The target is the ferric uptake regulation protein of Bacteroides sp. CAG:927: MHIINKHDRIISMLTAAGIRLSHQRMAILQYLLDHNTHPTVADIYDHLHPEFPTLSRTTVYNTLKLLVESGAVTQLDIDTESAHYDADLSPHAHFLCRCCRRVFDVPLPSHPLEVPQGFTTDSVSISYHGLCPSCAKDTLLN

The starting binder is a nanobody: DVQLVESGGGLVQPGGSLRLSCAASESYLRNGMAAWYRQGPGEQRELVAVITKNGKTAYADSVKGRFTISRDNAKNMVYLLMSNLRPEDTAVYYCNRIIGDPWGQGTQVTVSS

A model of the two together, with the target as the first chain:
């Protein structure tokens, strides 16, 4: 089955979200679609700025805000110090390392989560806090 | 498993109207951008209309002013109202998220005299 070209999809997403097309704004969304690293505004800015020297952090933030409002991207509230962004809307859980502040994808629990009868569930969000394997090793060595 | 079910297609005369419906399991459509696509005979699947989570819309030039995409988030439903239909609108119509892998069977729309 043929799938729509990713470039055309990016243009359609930005247009529907009311975002004026520009090379910078397309690159912001492209970055999110190409990377599953849950970047912050700073991460996206740092990656793109060498190619787009006139790009501002404000442009990144405002573009992401419109993308979140439109439902193209999810803002992850797992990290109280910085917002992280995720273009992967498939069901999965997230893990925040309190040391390195990286956010990792983790699988959903293998057992079904139970909700009392009579409730209608629209979405489930599962977030873990702790130490990633690398930081846990460093803690043990200290 | 996510299931997508398109319905409301059929045979219609030029100038006629149809309302397509899209149902999804597990609240699949509610939290993101949704879209209608179509695939004509021997053609690639093309984007027809997009609706954002907050109700903003965009349309392919070929259907602007004739088609209206809408959504009912409480029912996890997306709709396509097609007016002033033309033979060129003959296609299998599919709904999905703007980014999503599961596809339904689609619903056939045939515009013929």
């Amino acid at each position: 089955m043929h799938i729509i070209n990713k470039h055309d999809r990016i243009i359609s997403m930005l247009t529907a979200a009311g975002i004026r097309l520009s090379h910078q704004r397309m690159a912001i969304l492209q970055y999110l679609l190409d990377h599953n690293t849950h970047p912050t505004v700073a991460d996206i800015y740092d990656h793109l700025h060498p190619e787009f020297p006139t790009l501002s952090r404000t442009t990144v933030y405002n573009t992401l805000k419109l993308l979140v409002e439109s439902g193209a991207v999810t803002q992850l509230d797992i990290d109280t110090e910085s917002a992280h962004y995720d273009a992967d809307l498939s069901p999965h859980a997230h893990f925040l390392c309190r040391c390195c502040r990286r956010v990792f994808d983790v699988p959903l629990p293998s057992h079904p989560l139970e909700v009392p009868q009579g409730f209608t569930t629209d979405s489930v969000s599962i977030s873990y806090h702790g130490l990633c394997p690398s930081c846990a090793k460093d803690t043990l060595l200290n | 498993d996510v299931q997508l079910v398109e319905s409301g297609g059929g045979l219609v005369q030029p100038g006629g109207s149809l309302r397509l419906s899209c149902a999804a399991s597990e609240s699949y459509l509610r939290n993101g951008m949704a879209a209608w696509y179509r695939q004509g005979p021997g053609e690639q699947r093309e984007l027809v209309a997009v609706i954002t989570k907050n109700g903003k819309t965009a349309y392919a030039d070929s259907v602007k002013g004739r088609f209206t995409i809408s959504r009912d988030n409480a029912k996890n439903m997306v709709y396509l109202l097609m007016s002033n239909l033309r033979p060129e609108d003959t296609a299998v119509y599919y709904c999905n998220r703007i980014i999503g892998d599961p596809w339904g069977q689609g619903t056939q729309v045939t515009v013929s005299s």

The site combines target helices bearing Arg9, Met13, Ala16 and Ser70 with loops around Gly71, Leu89 and Asp122. Numbering runs sequentially along each chain, and mutations are always in the binder. All structures and binding effects here are computed, not measured. Each design is compared with the baseline, the best design so far.

Is the Ala58Tyr/Ile99Leu variant predicted to strengthen or weaken binding? It is predicted to weaken it greatly. In the baseline, Ala58 in CDR2 rests against target Ala16, and Ile99 in CDR3 against target Arg9, Met13 and Leu33. The variant cannot be placed reliably, so either the added ring or the shifted branch could be responsible.

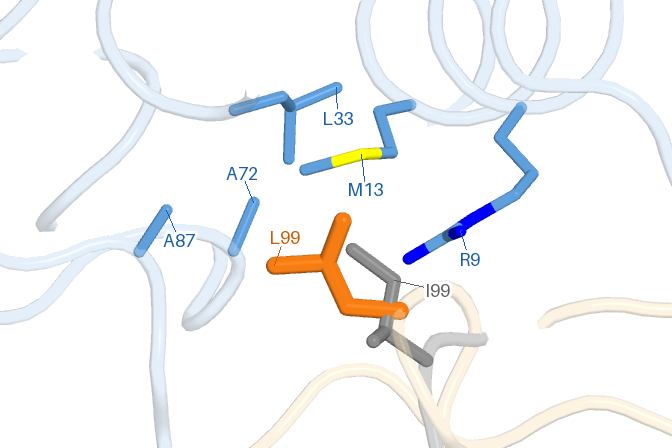
Ile99Leu is shown near target Arg9, Met13 and Leu33, with the old side chain gray, the new one orange and target residues blue. Here and below, any dashes link polar atoms that lie close in one sampled model; the text goes by what most predictions agree on, which may be fewer bonds.

What happens to binding if we go with Thr52Ile? Predicted binding gets much weaker. Thr52 in CDR2 sits against target Ala16 and Ser70. Isoleucine replaces its hydroxyl with a larger, nonpolar group that may not fit there, though no trustworthy complex emerges to confirm this.

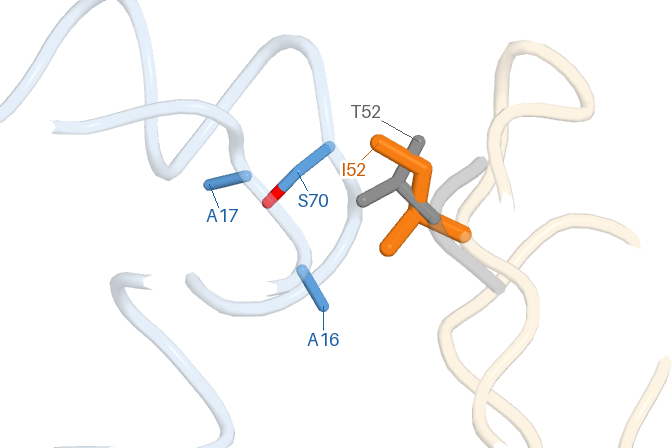
Thr52Ile is shown with target Ala16, Ala17 and Ser70.

Would Lys53Arg/Gly100Leu disrupt binding? Yes, severe disruption is predicted. Binder Lys53 makes a backbone-to-backbone hydrogen bond with target Ser70 and leans on Gly71, while binder Gly100 has no consistent partner. Leucine might crowd or stiffen CDR3, but the new contacts are too uncertain to assign a cause.

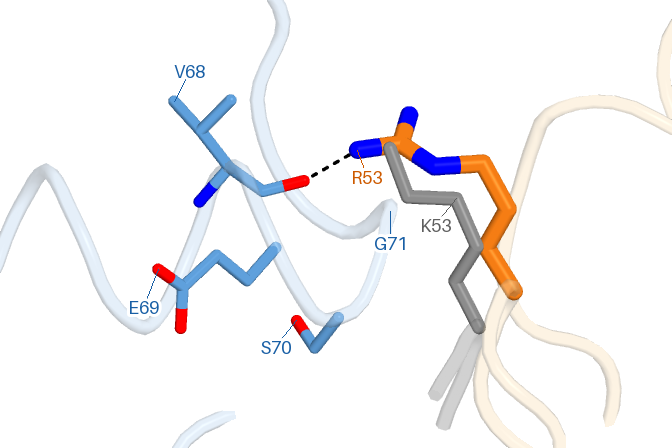
Lys53Arg is shown beside target Val68 through Gly71.

With Gly32Ser/Ala58Gly, does the binder become less sticky? Yes, it is predicted to be far less sticky. Gly32 in CDR1 only grazes target Ser70, Gly71 and Leu89. The pair adds a side chain there and removes the methyl that meets target Ala16. Without a dependable bound arrangement, neither effect can be traced, and the starting design remains the baseline.

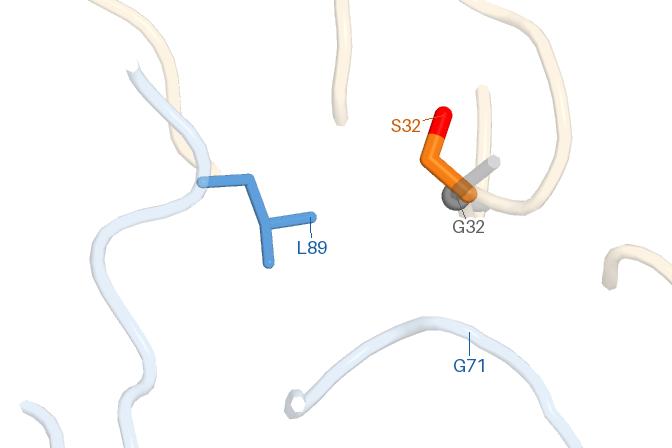
Gly32Ser is shown with target Gly71 and Leu89.

Is Lys56Arg/Asp101Glu predicted to strengthen or weaken binding? It is predicted to strengthen it, and both mutations join the baseline. Lys56 in CDR2 only brushes target Ala16 and Ala17, whereas arginine settles against Ala17, perhaps helped by its broad, flat tip. Neither acid at binder position 101 holds a lasting contact, and binder Ser27 loses its hydrogen bond to target Asp122. The contacts point toward arginine, but this pair does not isolate it.

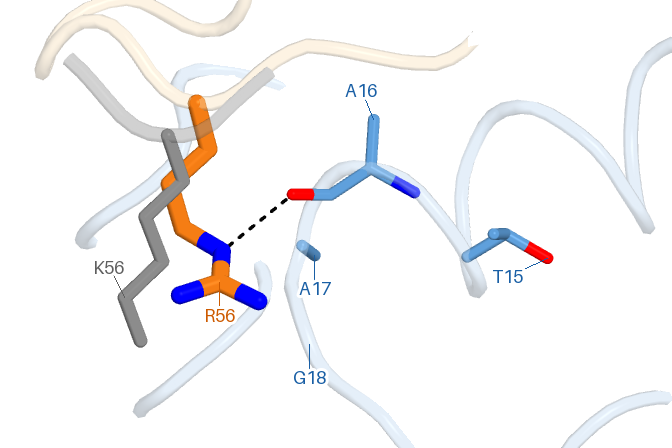
Lys56Arg is shown beside target Thr15 through Gly18.

What happens if we go with Gly32His/Thr52Ser? Predicted binding improves, and both mutations are kept. His32, like glycine, only skims target Ser70, Gly71 and Leu89. Ser52 stays against target Ser70 but leaves Ala16, as does binder Ala58. Meanwhile, the gains for binder Met33 include contact with target Ala16 and a backbone-to-backbone hydrogen bond with Gly71. Together the mutations may let CDR1 seat more closely.

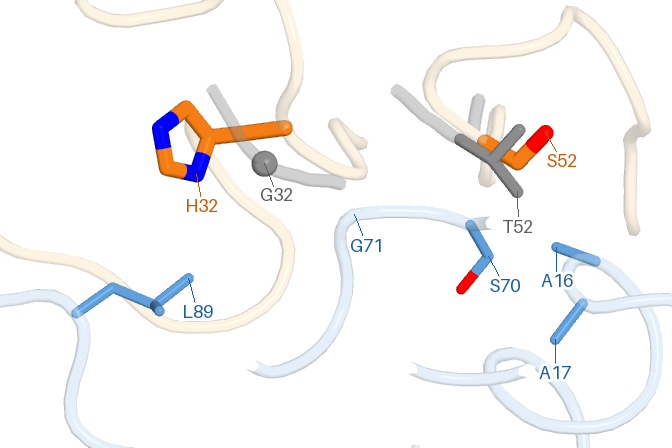
Thr52Ser and Gly32His are shown with target Ala16, Ser70, Gly71 and Leu89.

Would Ser52Ile/Ile98Tyr disrupt binding? Yes, predicted binding falls sharply, leaving no credible placement. Isoleucine again occupies the spot beside target Ser70, where it has already fared badly alone. That could suffice, so we learn little about putting tyrosine in place of binder Ile98, which lies against target Arg9 and Met13.

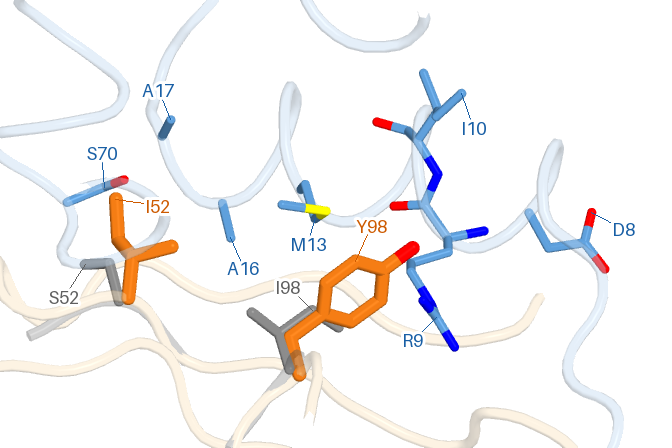
Ile98Tyr and Ser52Ile are laid onto the baseline's pose, near target Arg9, Met13, Ala16 and Ser70.

With Ile99Thr, does the binder become less sticky? No, it is predicted to become stickier, and this is the new baseline. Isoleucine contacts target Arg9 and Leu33, while threonine instead hydrogen-bonds to the target backbone at Ala87 and Leu89. It keeps a branched shape and adds a hydroxyl, which probably suits the loop's exposed backbone groups. Binder Tyr28 also gains contact with target Pro91, and the backbone of binder Glu101 bonds to target Ser90, although binder Lys53 leaves target Gly71.

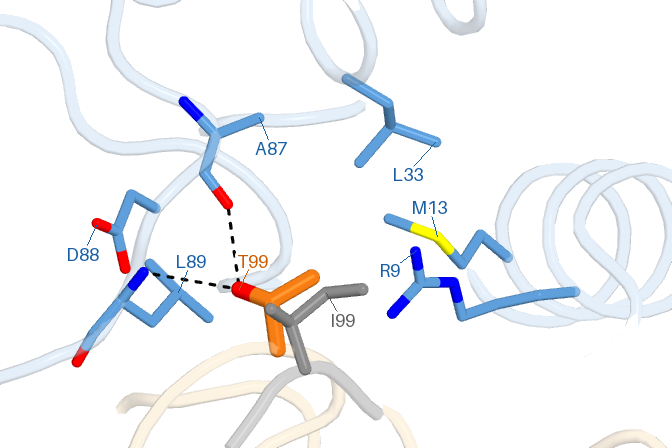
Ile99Thr is shown with target Arg9, Leu33, Ala87 and Leu89.

Is Thr99Pro/Gly100His predicted to strengthen or weaken binding? It is predicted to weaken it. Pro99 gives up threonine's bonds, lying against target Arg9, Met13 and Leu33 and bonding to Arg9 through its backbone. His100 engages target Leu89 and Ser90 more closely than glycine and bonds to the Leu89 backbone. These gains apparently fail to replace the threonine bonds and the Tyr28 and Glu101 contacts that the binder also loses.

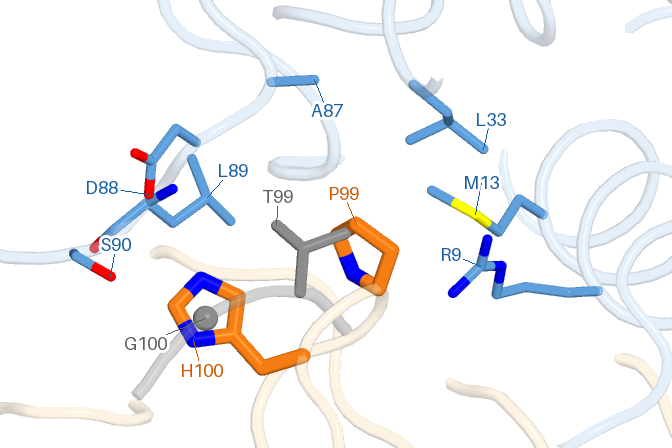
Thr99Pro and Gly100His are shown with target Arg9, Met13, Leu33 and Ala87 through Ser90.

What happens if we go with Ser52Tyr? Predicted binding gets much weaker, and the binder's position becomes uncertain. A large ring replaces the small side chain against target Ser70. Together with the isoleucine result, this suggests a shortage of room that a hydroxyl cannot offset.

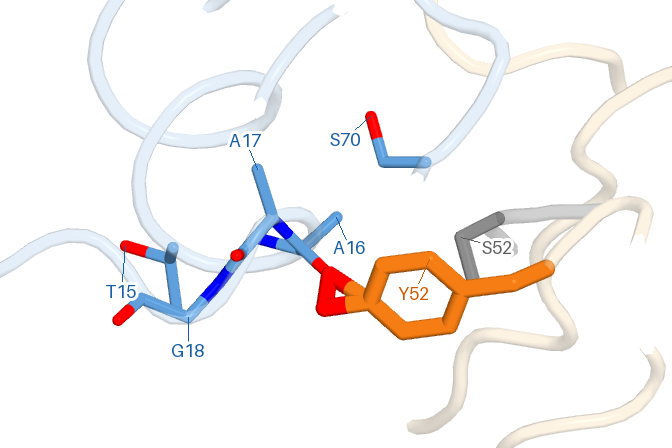
Ser52Tyr is shown with target Thr15 through Gly18 and Ser70.

Would Asn31Thr disrupt binding? No, predicted binding looks undisturbed, and the baseline stays. Asn31 in CDR1 scarcely reaches target Gly71, whereas threonine meets target Asp122. Binder Lys53 loses its packing against target Glu69 and Ser70, so gain and loss may cancel.

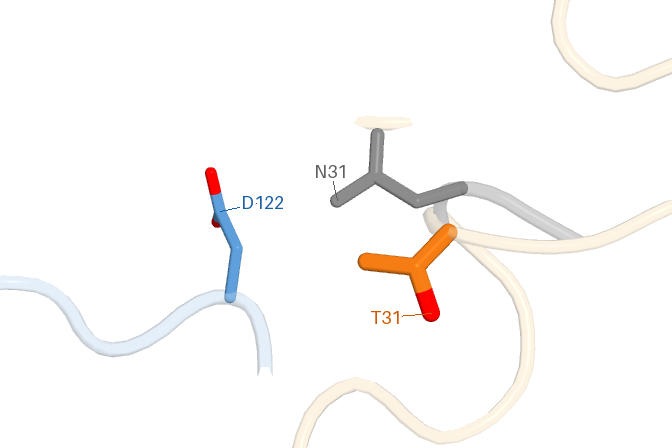
Asn31Thr is shown beside target Asp122.

With Glu101Asp, does the binder become less sticky? No, it is predicted to be about equally sticky, and Glu101 stays. Both residues bond to target Ser90 through their own backbone, which plausibly makes side-chain length unimportant. This reversal also suggests that Lys56Arg supplied the earlier paired gain.

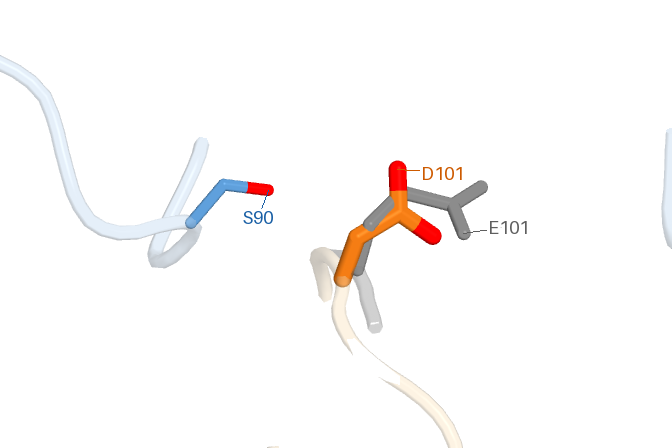
Glu101Asp is shown beside target Ser90.

Is Arg97Ile predicted to strengthen or weaken binding? Neither; predicted binding stays about the same, and Arg97 is retained. Isoleucine loses arginine's hydrogen bond to the target Leu89 backbone but still rests on that residue. New contacts from binder Val50, Lys53 and Thr99 to target Ser12, Gly71 and Ala87, respectively, may compensate.

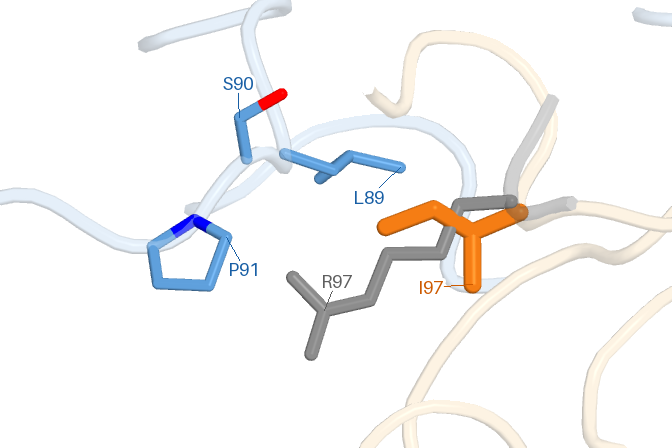
Arg97Ile is shown with target Leu89, Ser90 and Pro91.

What happens if we go with His32Gly/Thr99Phe? Predicted binding gets weaker. Phe99 trades threonine's hydrogen bonds for contact with target Lys6, Arg9, Met13 and Leu33, while Gly32 just grazes target Gly71. Despite gains elsewhere, binder Met33 loses its bond to target Gly71, and binder Tyr28 leaves target Pro91. More nonpolar contact seems a poor exchange for these interactions, though neither mutation is isolated.

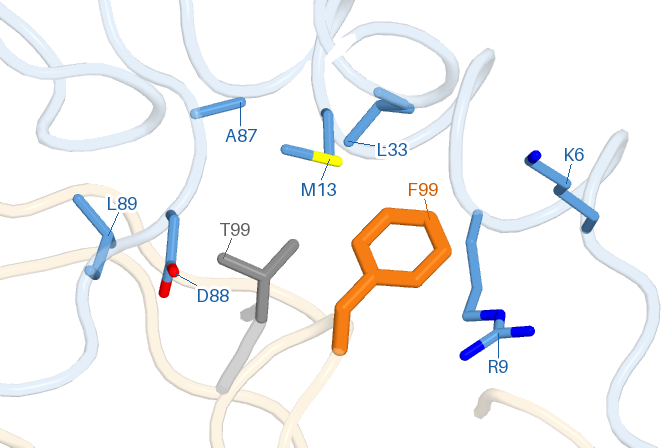
Thr99Phe is shown with target Lys6, Arg9, Met13, Leu33 and Ala87 through Leu89.

Would Lys53Ala/Gly100Pro disrupt binding? Yes, weaker binding is predicted. Ala53 keeps the backbone bond with target Ser70 but loses lysine's packing along Glu69 and Ser70. Pro100 lightly touches target Ile4 and Arg9 instead of the Leu89 loop. Hydrogen bonds from binder Asn54 to target Glu69 and binder Glu101 to target Ser90 vanish, suggesting that both CDR2 and CDR3 are disturbed.

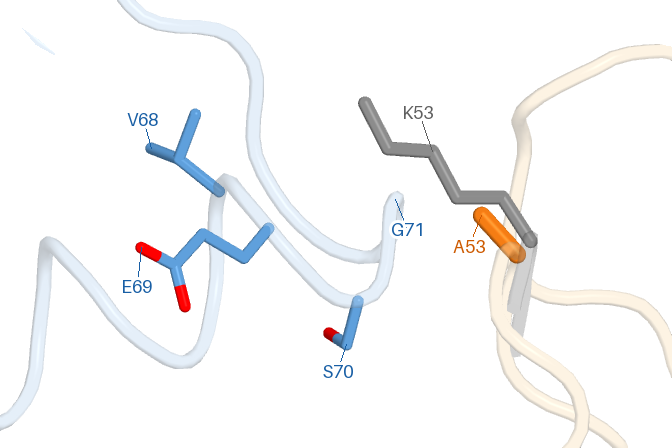
Lys53Ala is shown beside target Val68 through Gly71.

With Ser52Gly/Gly100Tyr, does the binder become less sticky? Yes, it is predicted to be less sticky. Tyr100 gains contact with target Ser90 and Pro91, and binder Asn31 bonds to target Asp122. However, Gly52 hardly reaches target Ser70, and binder Lys53 and Asn54 both lose target Glu69. Glycine may leave CDR2 undersupported, although tyrosine could share the blame.

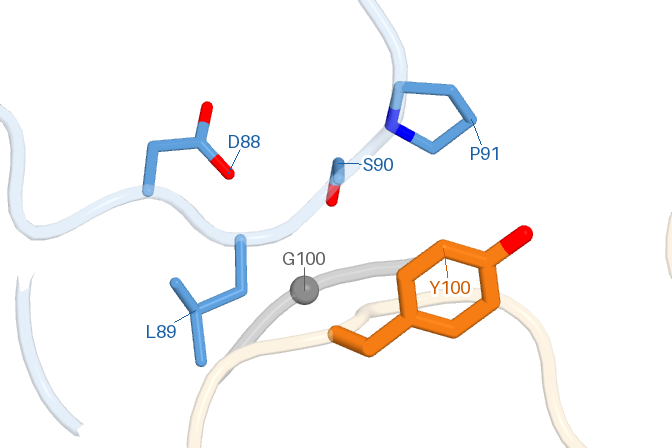
Gly100Tyr is shown beside target Asp88 through Pro91.

The best design, predicted to bind far better than the start, carries Gly32His/Thr52Ser/Lys56Arg/Ile99Thr/Asp101Glu: DVQLVESGGGLVQPGGSLRLSCAASESYLRNHMAAWYRQGPGEQRELVAVISKNGRTAYADSVKGRFTISRDNAKNMVYLLMSNLRPEDTAVYYCNRITGEPWGQGTQVTVSS

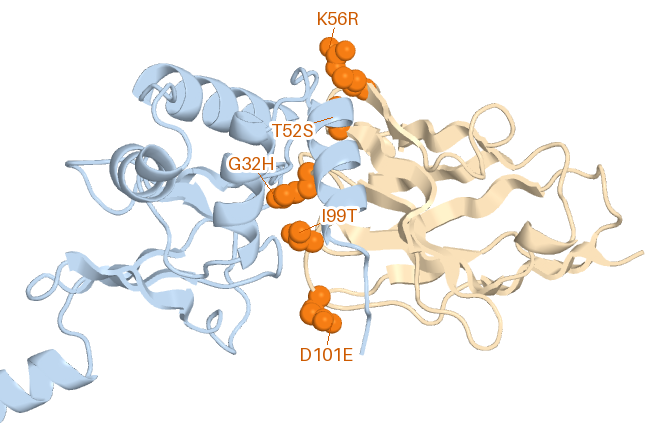
The final complex is shown with the target pale blue, the binder pale orange and the mutated side chains as orange spheres.

The predictions favor a binder that covers the target's helices with nonpolar side chains and hydrogen-bonds to the neighboring backbone. Binder Met33, Val50 and Ile98 cover the patch around target Arg9, Met13 and Ala16, while binder Met33, Lys53 and Asn54 bond to the target backbone from Glu69 to Gly71. The clearest single gain is threonine at binder position 99, whose hydroxyl reaches target Ala87 and Leu89.

Elsewhere in the binder, they favor a small side chain such as serine at 52 and, on evidence from paired mutations, histidine at 32, lysine at 53, arginine at 56 and glycine at 100. Positions 31, 97 and 101 tolerate the substitutions tried. The predictions argue most strongly against bulk at 52, and more tentatively against replacing Gly100 or trading the hydrogen bonds of Thr99 for a larger nonpolar surface.